# Nanobody edits against an ACT domain-containing protein from Maricaulaceae

Target, the Maricaulaceae ACT domain-containing protein: MHNIRIQLAEREGALVRLLSNIERRGFIIESLDKTAAQDGVTDIAARITPRGERSLDVLTRQLSRLFDVMDVHTPMPAHMASHAMPPGEPSCRQPQ

Starting nanobody (VHH), numbered sequentially along the chain: EVQLVESGGGLVQAGGSLRLSCVASGITLSNIVLAWYRQPPGNERDWVATIFRGFLEYADSVKGRFTVSRDNAKNTLYLQMNSLEPEDTATYYCWDGRNDIWGQGTLVTVSS

Every structure and outcome here was predicted, and none was measured.

## Ile32His + Ala59Trp

Relative to the starting nanobody, which served as the first parent, Ile32His + Ala59Trp was predicted to bind worse. Ile32 in CDR1 had only grazed target Glu23, as had Ala59 in CDR2 with target Glu12. The mutant could not be placed reliably on the target, so neither new ring could be singled out as the cause.

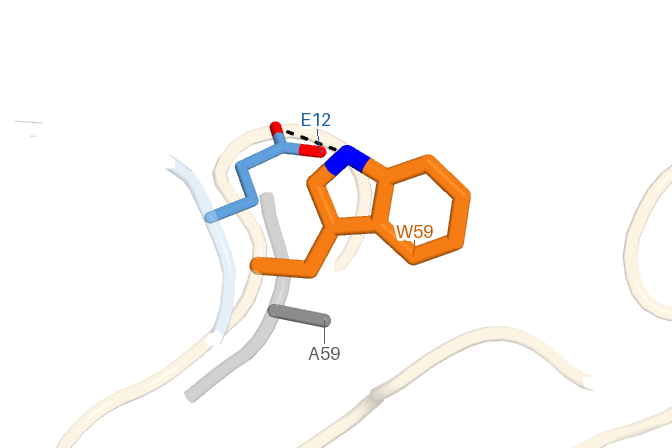
Ala59Trp near target Glu12, with the old side chain in gray, the new one in orange and target residues in blue. These views use one predicted model apiece and draw its polar contacts as dashes; the text follows the consensus of the predictions, so the two can differ.

## Ile32Tyr + Gly97Leu

Ile32Tyr + Gly97Leu was a predicted loss for binding, and the mutant's position on the target was uncertain. Gly97 in CDR3 had lain just within reach of target Ser20, Glu23 and Arg24. A leucine may have crowded that helix, although the tyrosine could also have been responsible.

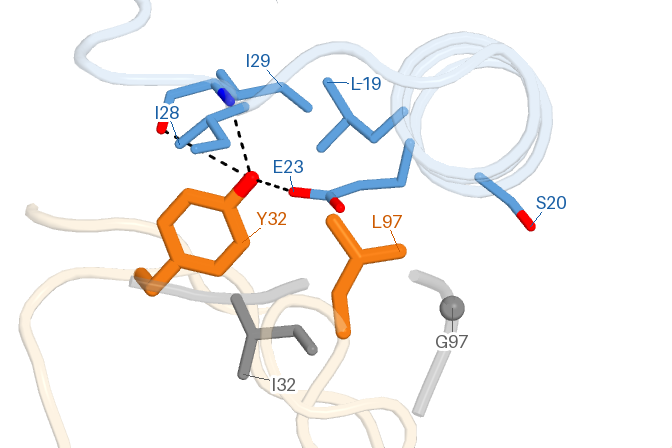
Gly97Leu and Ile32Tyr with target Leu19, Ser20, Glu23, Ile28 and Ile29.

## Ala35Val + Arg98Lys

For Ala35Val + Arg98Lys, the computed consequence for complex formation was a large loss. Ala35 in CDR1 had skimmed target Val16. Arg98 in CDR3 had rested against target Glu23, with a backbone hydrogen bond to it, while sitting near the like charge of target Arg51. Lysine kept that charge and valine added bulk, but no dependable complex emerged to show which mattered.

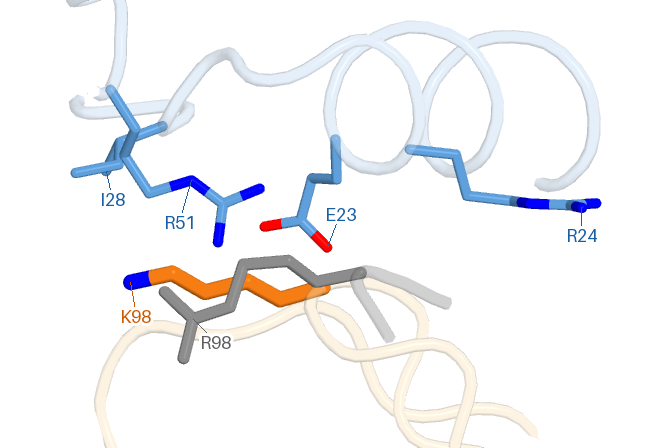
Arg98Lys, overlaid on the parent's pose, with target Glu23, Arg24, Ile28 and Arg51.

## Phe55Leu

Set against the parent, the Phe55Leu mutant was about the same in predicted binding. Phe55 in CDR2 had leaned on target Leu32, whereas the leucine met target Leu15. One hydrophobic contact apparently stood in for another. The parent kept its phenylalanine.

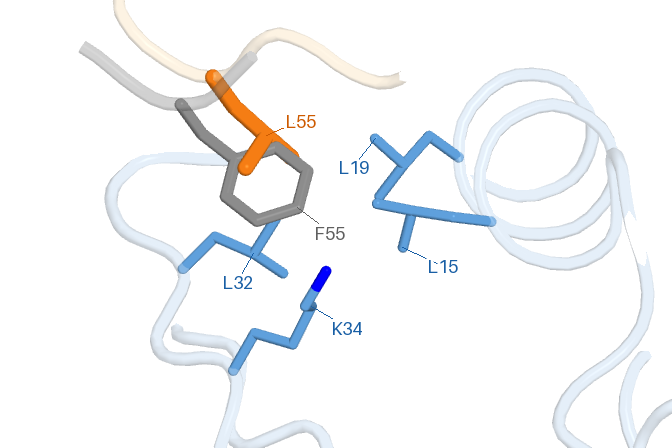
Phe55Leu among target Leu15, Leu19, Leu32 and Lys34.

## Arg98Ala + Asn99Asp

On this prediction, Arg98Ala + Asn99Asp made binding stronger. Ala98 still touched target Glu23, without the backbone hydrogen bond, and no longer held a positive charge near target Arg51. Neither Asn99 nor Asp99 made a lasting contact with the target. Relief of repulsion was a plausible explanation, though the two CDR3 edits were not separated. This mutant became the parent.

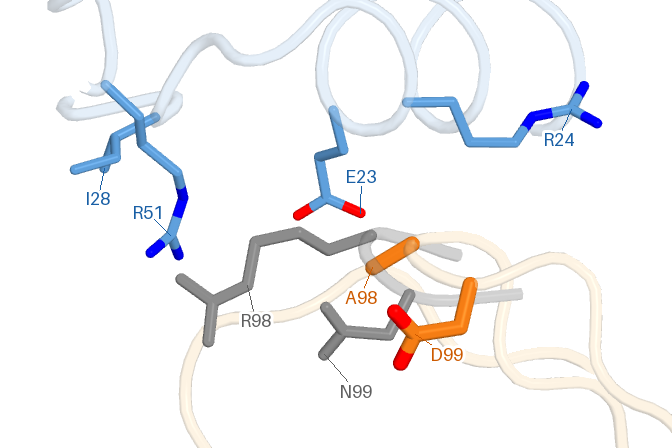
Arg98Ala and Asn99Asp with target Glu23, Arg24, Ile28 and Arg51.

## Ala59Asn + Gly97Leu

The Ala59Asn + Gly97Leu change hurt predicted binding badly. Both original residues had been marginal contacts, Ala59 at target Glu12 and Gly97 along the helix carrying target Ser20. Once again a mutant containing Leu97 had no trustworthy placement, which suggested little room there without clearing Asn59.

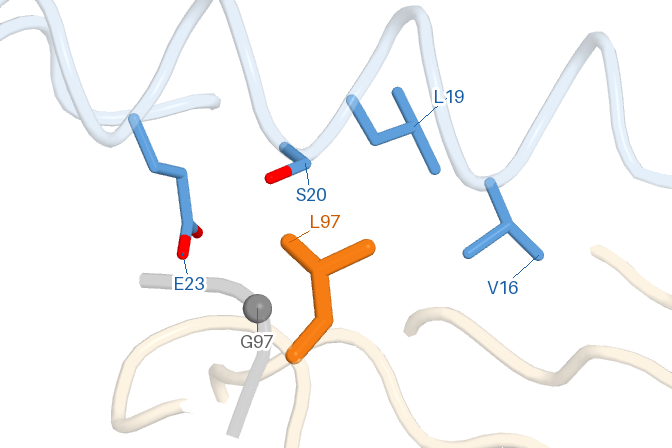
Gly97Leu beside target Val16, Leu19, Ser20 and Glu23.

## Asn31Tyr + Thr50Val

Compared with the parent, Asn31Tyr + Thr50Val was expected to bind far worse. Tyr31 in CDR1 brushed target Glu23 just as asparagine had, and Val50 in CDR2 kept the threonine's contact with target Val16. Valine resembles threonine in shape but lacks its hydroxyl. The unchanged contacts did not explain the drop.

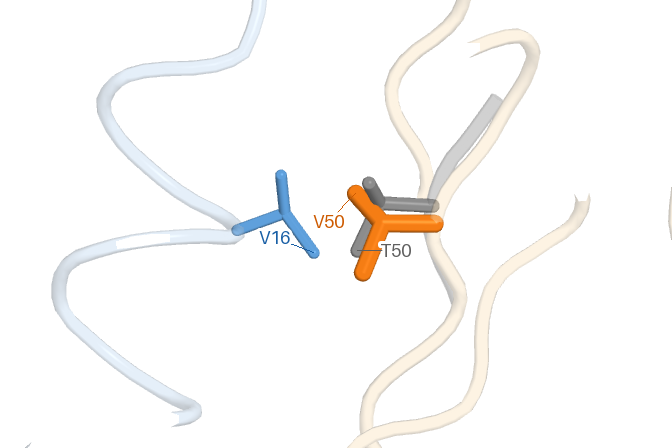
Thr50Val next to target Val16.

## Ile32Lys + Phe52Tyr

Ile32Lys + Phe52Tyr was a computed gain for binding. Phe52 in CDR2 had lain against target Leu19, Ile29 and Leu32. The tyrosine kept only Ile29 but added a hydrogen bond to its backbone, and the backbone of binder Gly97 gained one to target Ser20. Lys32 remained at the fringe of target Glu23, where its opposite charge may have helped. The credit could not be divided, and both edits passed into the new parent.

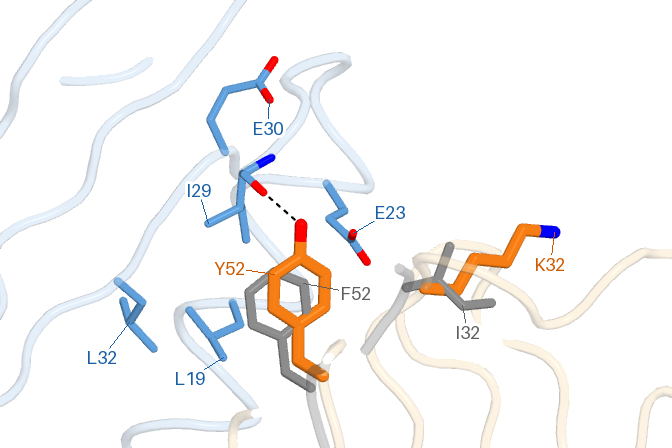
Phe52Tyr and Ile32Lys with target Leu19, Glu23, Ile29, Glu30 and Leu32.

## Ala59Pro + Ala98Lys

The modelled effect of Ala59Pro + Ala98Lys on complex formation was a large loss. Pro59 made fuller contact with target Glu12, but neighboring binder Asp60 lost its backbone hydrogen bond to that residue, along with their like-charge proximity. Lys98 kept the contact with target Glu23 and brought positive charge back near target Arg51. The Gly97 backbone bond shifted from target Ser20 to Arg24. Renewed repulsion, a backbone constrained by proline, or both could have accounted for the result.

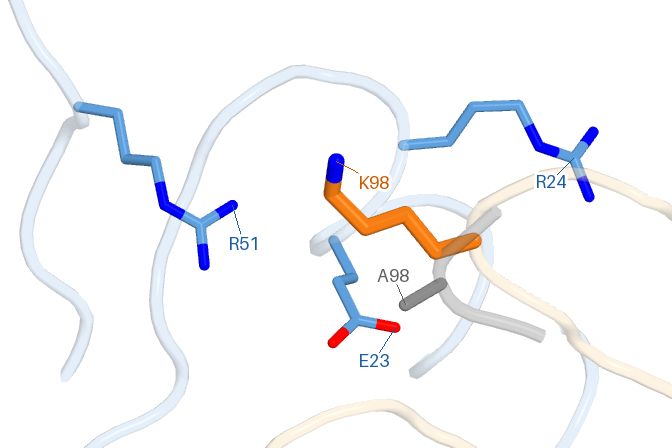
Ala98Lys with target Glu23, Arg24 and Arg51.

## Asn31Gln + Phe55Ser

When the Asn31Gln + Phe55Ser mutant was set against the parent, its predicted binding was far inferior. Gln31 stayed peripheral to target Glu23. Phe55 had covered target Leu15 and Leu32 in this parent, and the small, polar serine held no contact, although binder Tyr52 picked up target Leu19. Given that leucine had been tolerated at 55, lost hydrophobic cover seemed the likelier cause, but Gln31 was not ruled out.

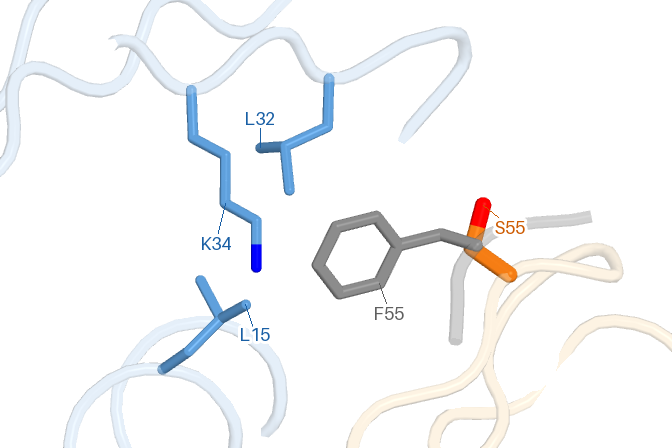
Phe55Ser with target Leu15, Leu32 and Lys34.

## Arg53Leu

By this calculation, Arg53Leu made binding weaker. Arg53 in CDR2 had hydrogen-bonded to the backbone of target Glu30, while the leucine simply rested on target Ser31. A new hydrogen bond from binder Tyr52 to target Glu23 apparently did not compensate. This stretch of target strand seemed to prefer a long side chain able to donate hydrogen bonds.

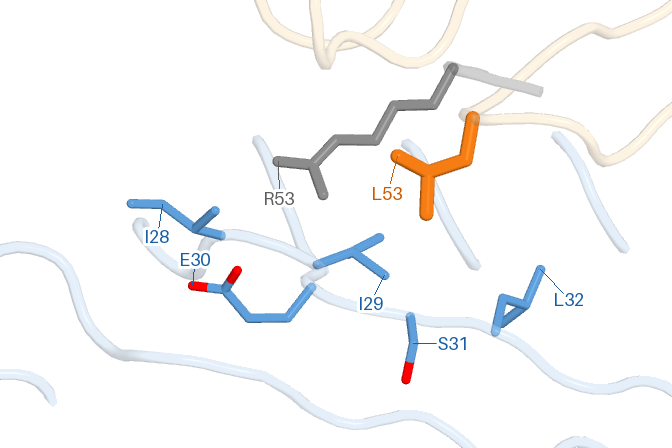
Arg53Leu along target Ile28, Ile29, Glu30, Ser31 and Leu32.

## Ala98Trp

The Ala98Trp change severely hurt predicted binding. Alanine had fitted against target Glu23, but with tryptophan the nanobody had no reliable position on the target. Since the flexible arginine had been accommodated in the starting design, the difficulty was probably the broad, rigid ring rather than length alone.

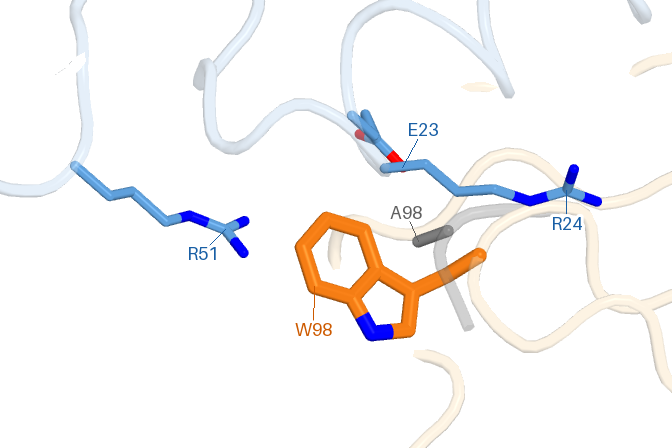
Ala98Trp near target Glu23, Arg24 and Arg51.

## Thr50Trp + Ala98Tyr

Relative to the parent, Thr50Trp + Ala98Tyr was predicted to bind much worse. Trp50 reached beyond target Val16 to Leu15 and Leu19, and Tyr98 touched target Arg51 as well as Glu23. However, binder Phe55 and Glu57 lost target Leu15, and binder Trp95 lost target Val16. The new rings appeared to gain their contacts by displacing established ones, and neither could be blamed alone.

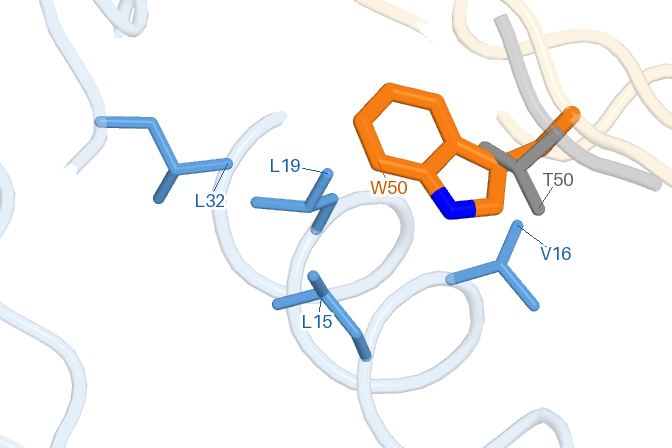
Thr50Trp among target Leu15, Val16, Leu19 and Leu32.

## Ala59Gly + Asp100Tyr

Ala59Gly + Asp100Tyr was a large predicted loss for binding. Gly59 grazed target Glu12 as alanine had. Tyr100 in CDR3 still lay against target Arg24, but lacked the charge to keep the aspartate's salt bridge. That missing ion pair was the most visible explanation, though added flexibility at 59 might have contributed.

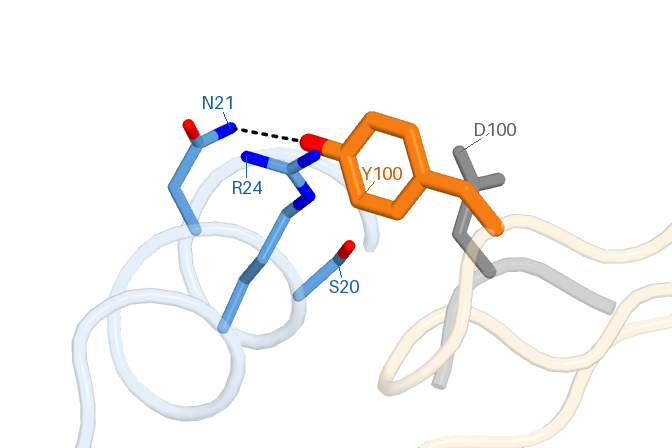
Asp100Tyr with target Ser20, Asn21 and Arg24.

## Val33Asn + Ala35Leu

For Val33Asn + Ala35Leu, the computed result was a steep loss in complex formation, with no credible docking arrangement. Val33 in CDR1 had nestled against target Leu19 and Glu23, with a backbone hydrogen bond to the latter, and Ala35 had just reached target Val16. A polar amide beside Leu19 or extra bulk at 35 could each have spoiled the fit.

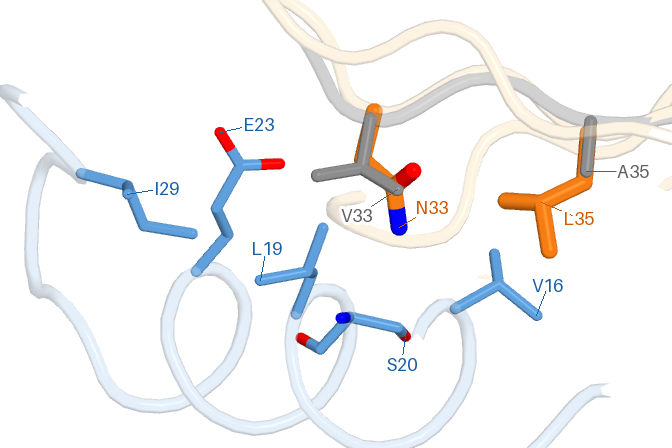
Val33Asn and Ala35Leu, overlaid on the parent's pose, with target Val16, Leu19, Ser20, Glu23 and Ile29.

## Val33Ala + Phe55Leu

Against the parent, the Val33Ala + Phe55Leu mutant was inferior in modelled binding. Ala33 kept target Leu19 and the backbone bond to target Glu23 but no longer packed against the glutamate. Leu55 kept target Leu15 and lost Leu32. Elsewhere, binder Ala35 replaced framework Trp47 on target Val16, binder Tyr52 gained target Leu19, and the bond from Gly97 to target Ser20 disappeared. Phe55Leu alone had been neutral, which pointed toward the smaller residue at 33, although that comparison involved an earlier parent.

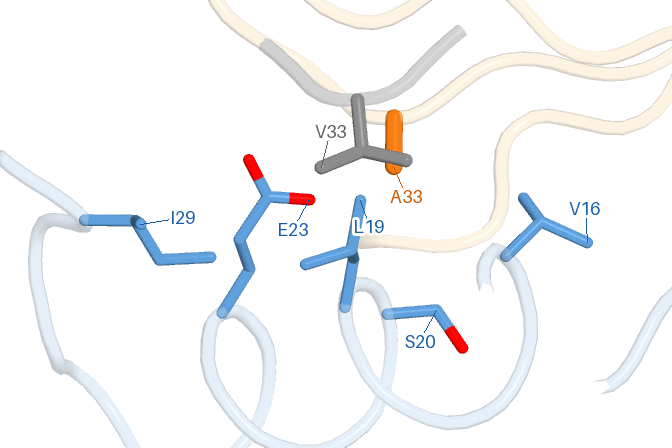
Val33Ala with target Val16, Leu19, Ser20, Glu23 and Ile29.

## Lys32Tyr + Gly97Tyr

On this prediction, Lys32Tyr + Gly97Tyr made binding far weaker. Lys32 had been loosely associated with target Glu23, and the Gly97 backbone had hydrogen-bonded to target Ser20. The mutant's placement was unreliable, as with the earlier replacements of Gly97. That close approach to the helix may have required glycine, but an aromatic residue at 32 had also featured in earlier losses.

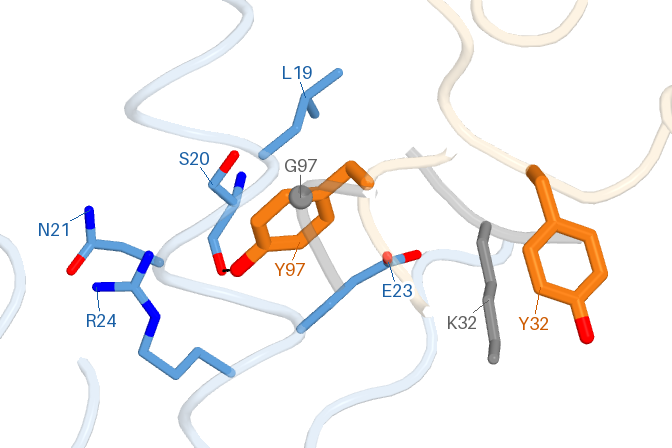
Gly97Tyr and Lys32Tyr with target Leu19, Ser20, Asn21, Glu23 and Arg24.

## Trp95Gln

The Trp95Gln change hurt predicted binding. Trp95 in CDR3 had covered target Val16 and Ser20, whereas glutamine found no stable partner. Gly97 also lost its bond to target Ser20, and binder Asp100 lost its salt bridge and packing with target Arg24, which binder Ala98 now touched. The large ring seemed both to bury part of the helix and to position the rest of the loop.

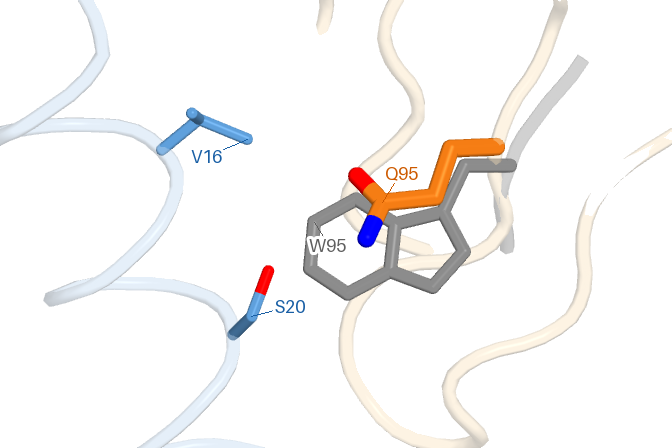
Trp95Gln facing target Val16 and Ser20.

## Tyr52Leu

Compared with the parent, Tyr52Leu was expected to bind better. The leucine gave up the hydrogen bond to the backbone of target Ile29, kept its contact with that residue and added target Leu19. Binder Val33 gained target Ser20, and binder Arg53 now lay against target Glu30 and formed a salt bridge with it. The tyrosine's bond was therefore dispensable, and a smaller aliphatic side chain may have let its neighbors settle closer. The edit was kept.

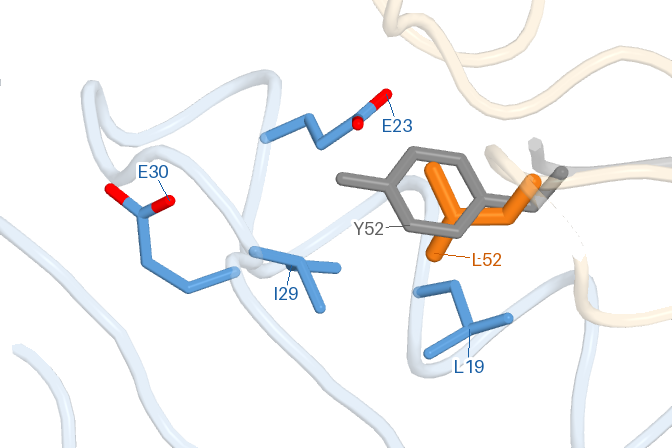
Tyr52Leu among target Leu19, Glu23, Ile29 and Glu30.

## The final design

The best design carried Ile32Lys + Phe52Leu + Arg98Ala + Asn99Asp, with position 52 having passed through tyrosine. It was predicted to bind far better than the starting nanobody, through a confidently modelled interface.

Final sequence: EVQLVESGGGLVQAGGSLRLSCVASGITLSNKVLAWYRQPPGNERDWVATILRGFLEYADSVKGRFTVSRDNAKNTLYLQMNSLEPEDTATYYCWDGADDIWGQGTLVTVSS

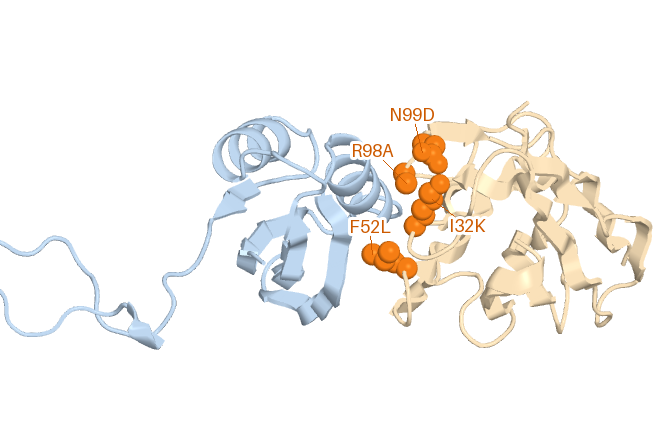
The whole final complex, with the target in pale blue, the nanobody in pale orange and side chains that differ from the start as orange spheres.

## What the predictions favored for this target

The predictions favored hydrophobic cover over the target's helix and adjoining strands. Binder Trp95 lay over target Val16 and Ser20, and binder Val33 over Leu19, Ser20 and Glu23. Leucine was preferred to tyrosine at binder position 52, against target Leu19 and Ile29. At 55, phenylalanine covered target Leu15, Leu32 and Lys34, with leucine an acceptable substitute in the starting design. Binder Thr50 and framework Trp47 completed the cover of target Val16.

Around this core, the models favored complementary charges: binder Asp100 with target Arg24, binder Glu57 with target Lys34, and binder Arg53 with target Glu30, the arginine also bonding to the backbone of target Ile29. Backbone hydrogen bonds ran from binder Val33 to target Glu23, Gly97 to Ser20, and Asp60 to Glu12, the last despite their like charges. Trp47, Glu57 and Asp60 were never edited, so their importance rested on contacts alone. Lys32 and Asp99 were retained without proof of individual benefit.

The predictions also favored small residues where CDR3 met the helix, namely glycine at 97 and alanine at 98. The clearest things to avoid were tryptophan at 98, glutamine at 95 and leucine at 53. Paired edits argued more tentatively against positive charge near target Arg51, added bulk at binder positions 35, 50 and 97, a ring at 32, a smaller or polar residue at 33, a small polar one at 55, and loss of the acid at 100. Every mutant altered at 31 or 59 also fared worse, always alongside another edit. Extra contacts were no guarantee of better predicted binding, particularly when they came at the expense of existing ones.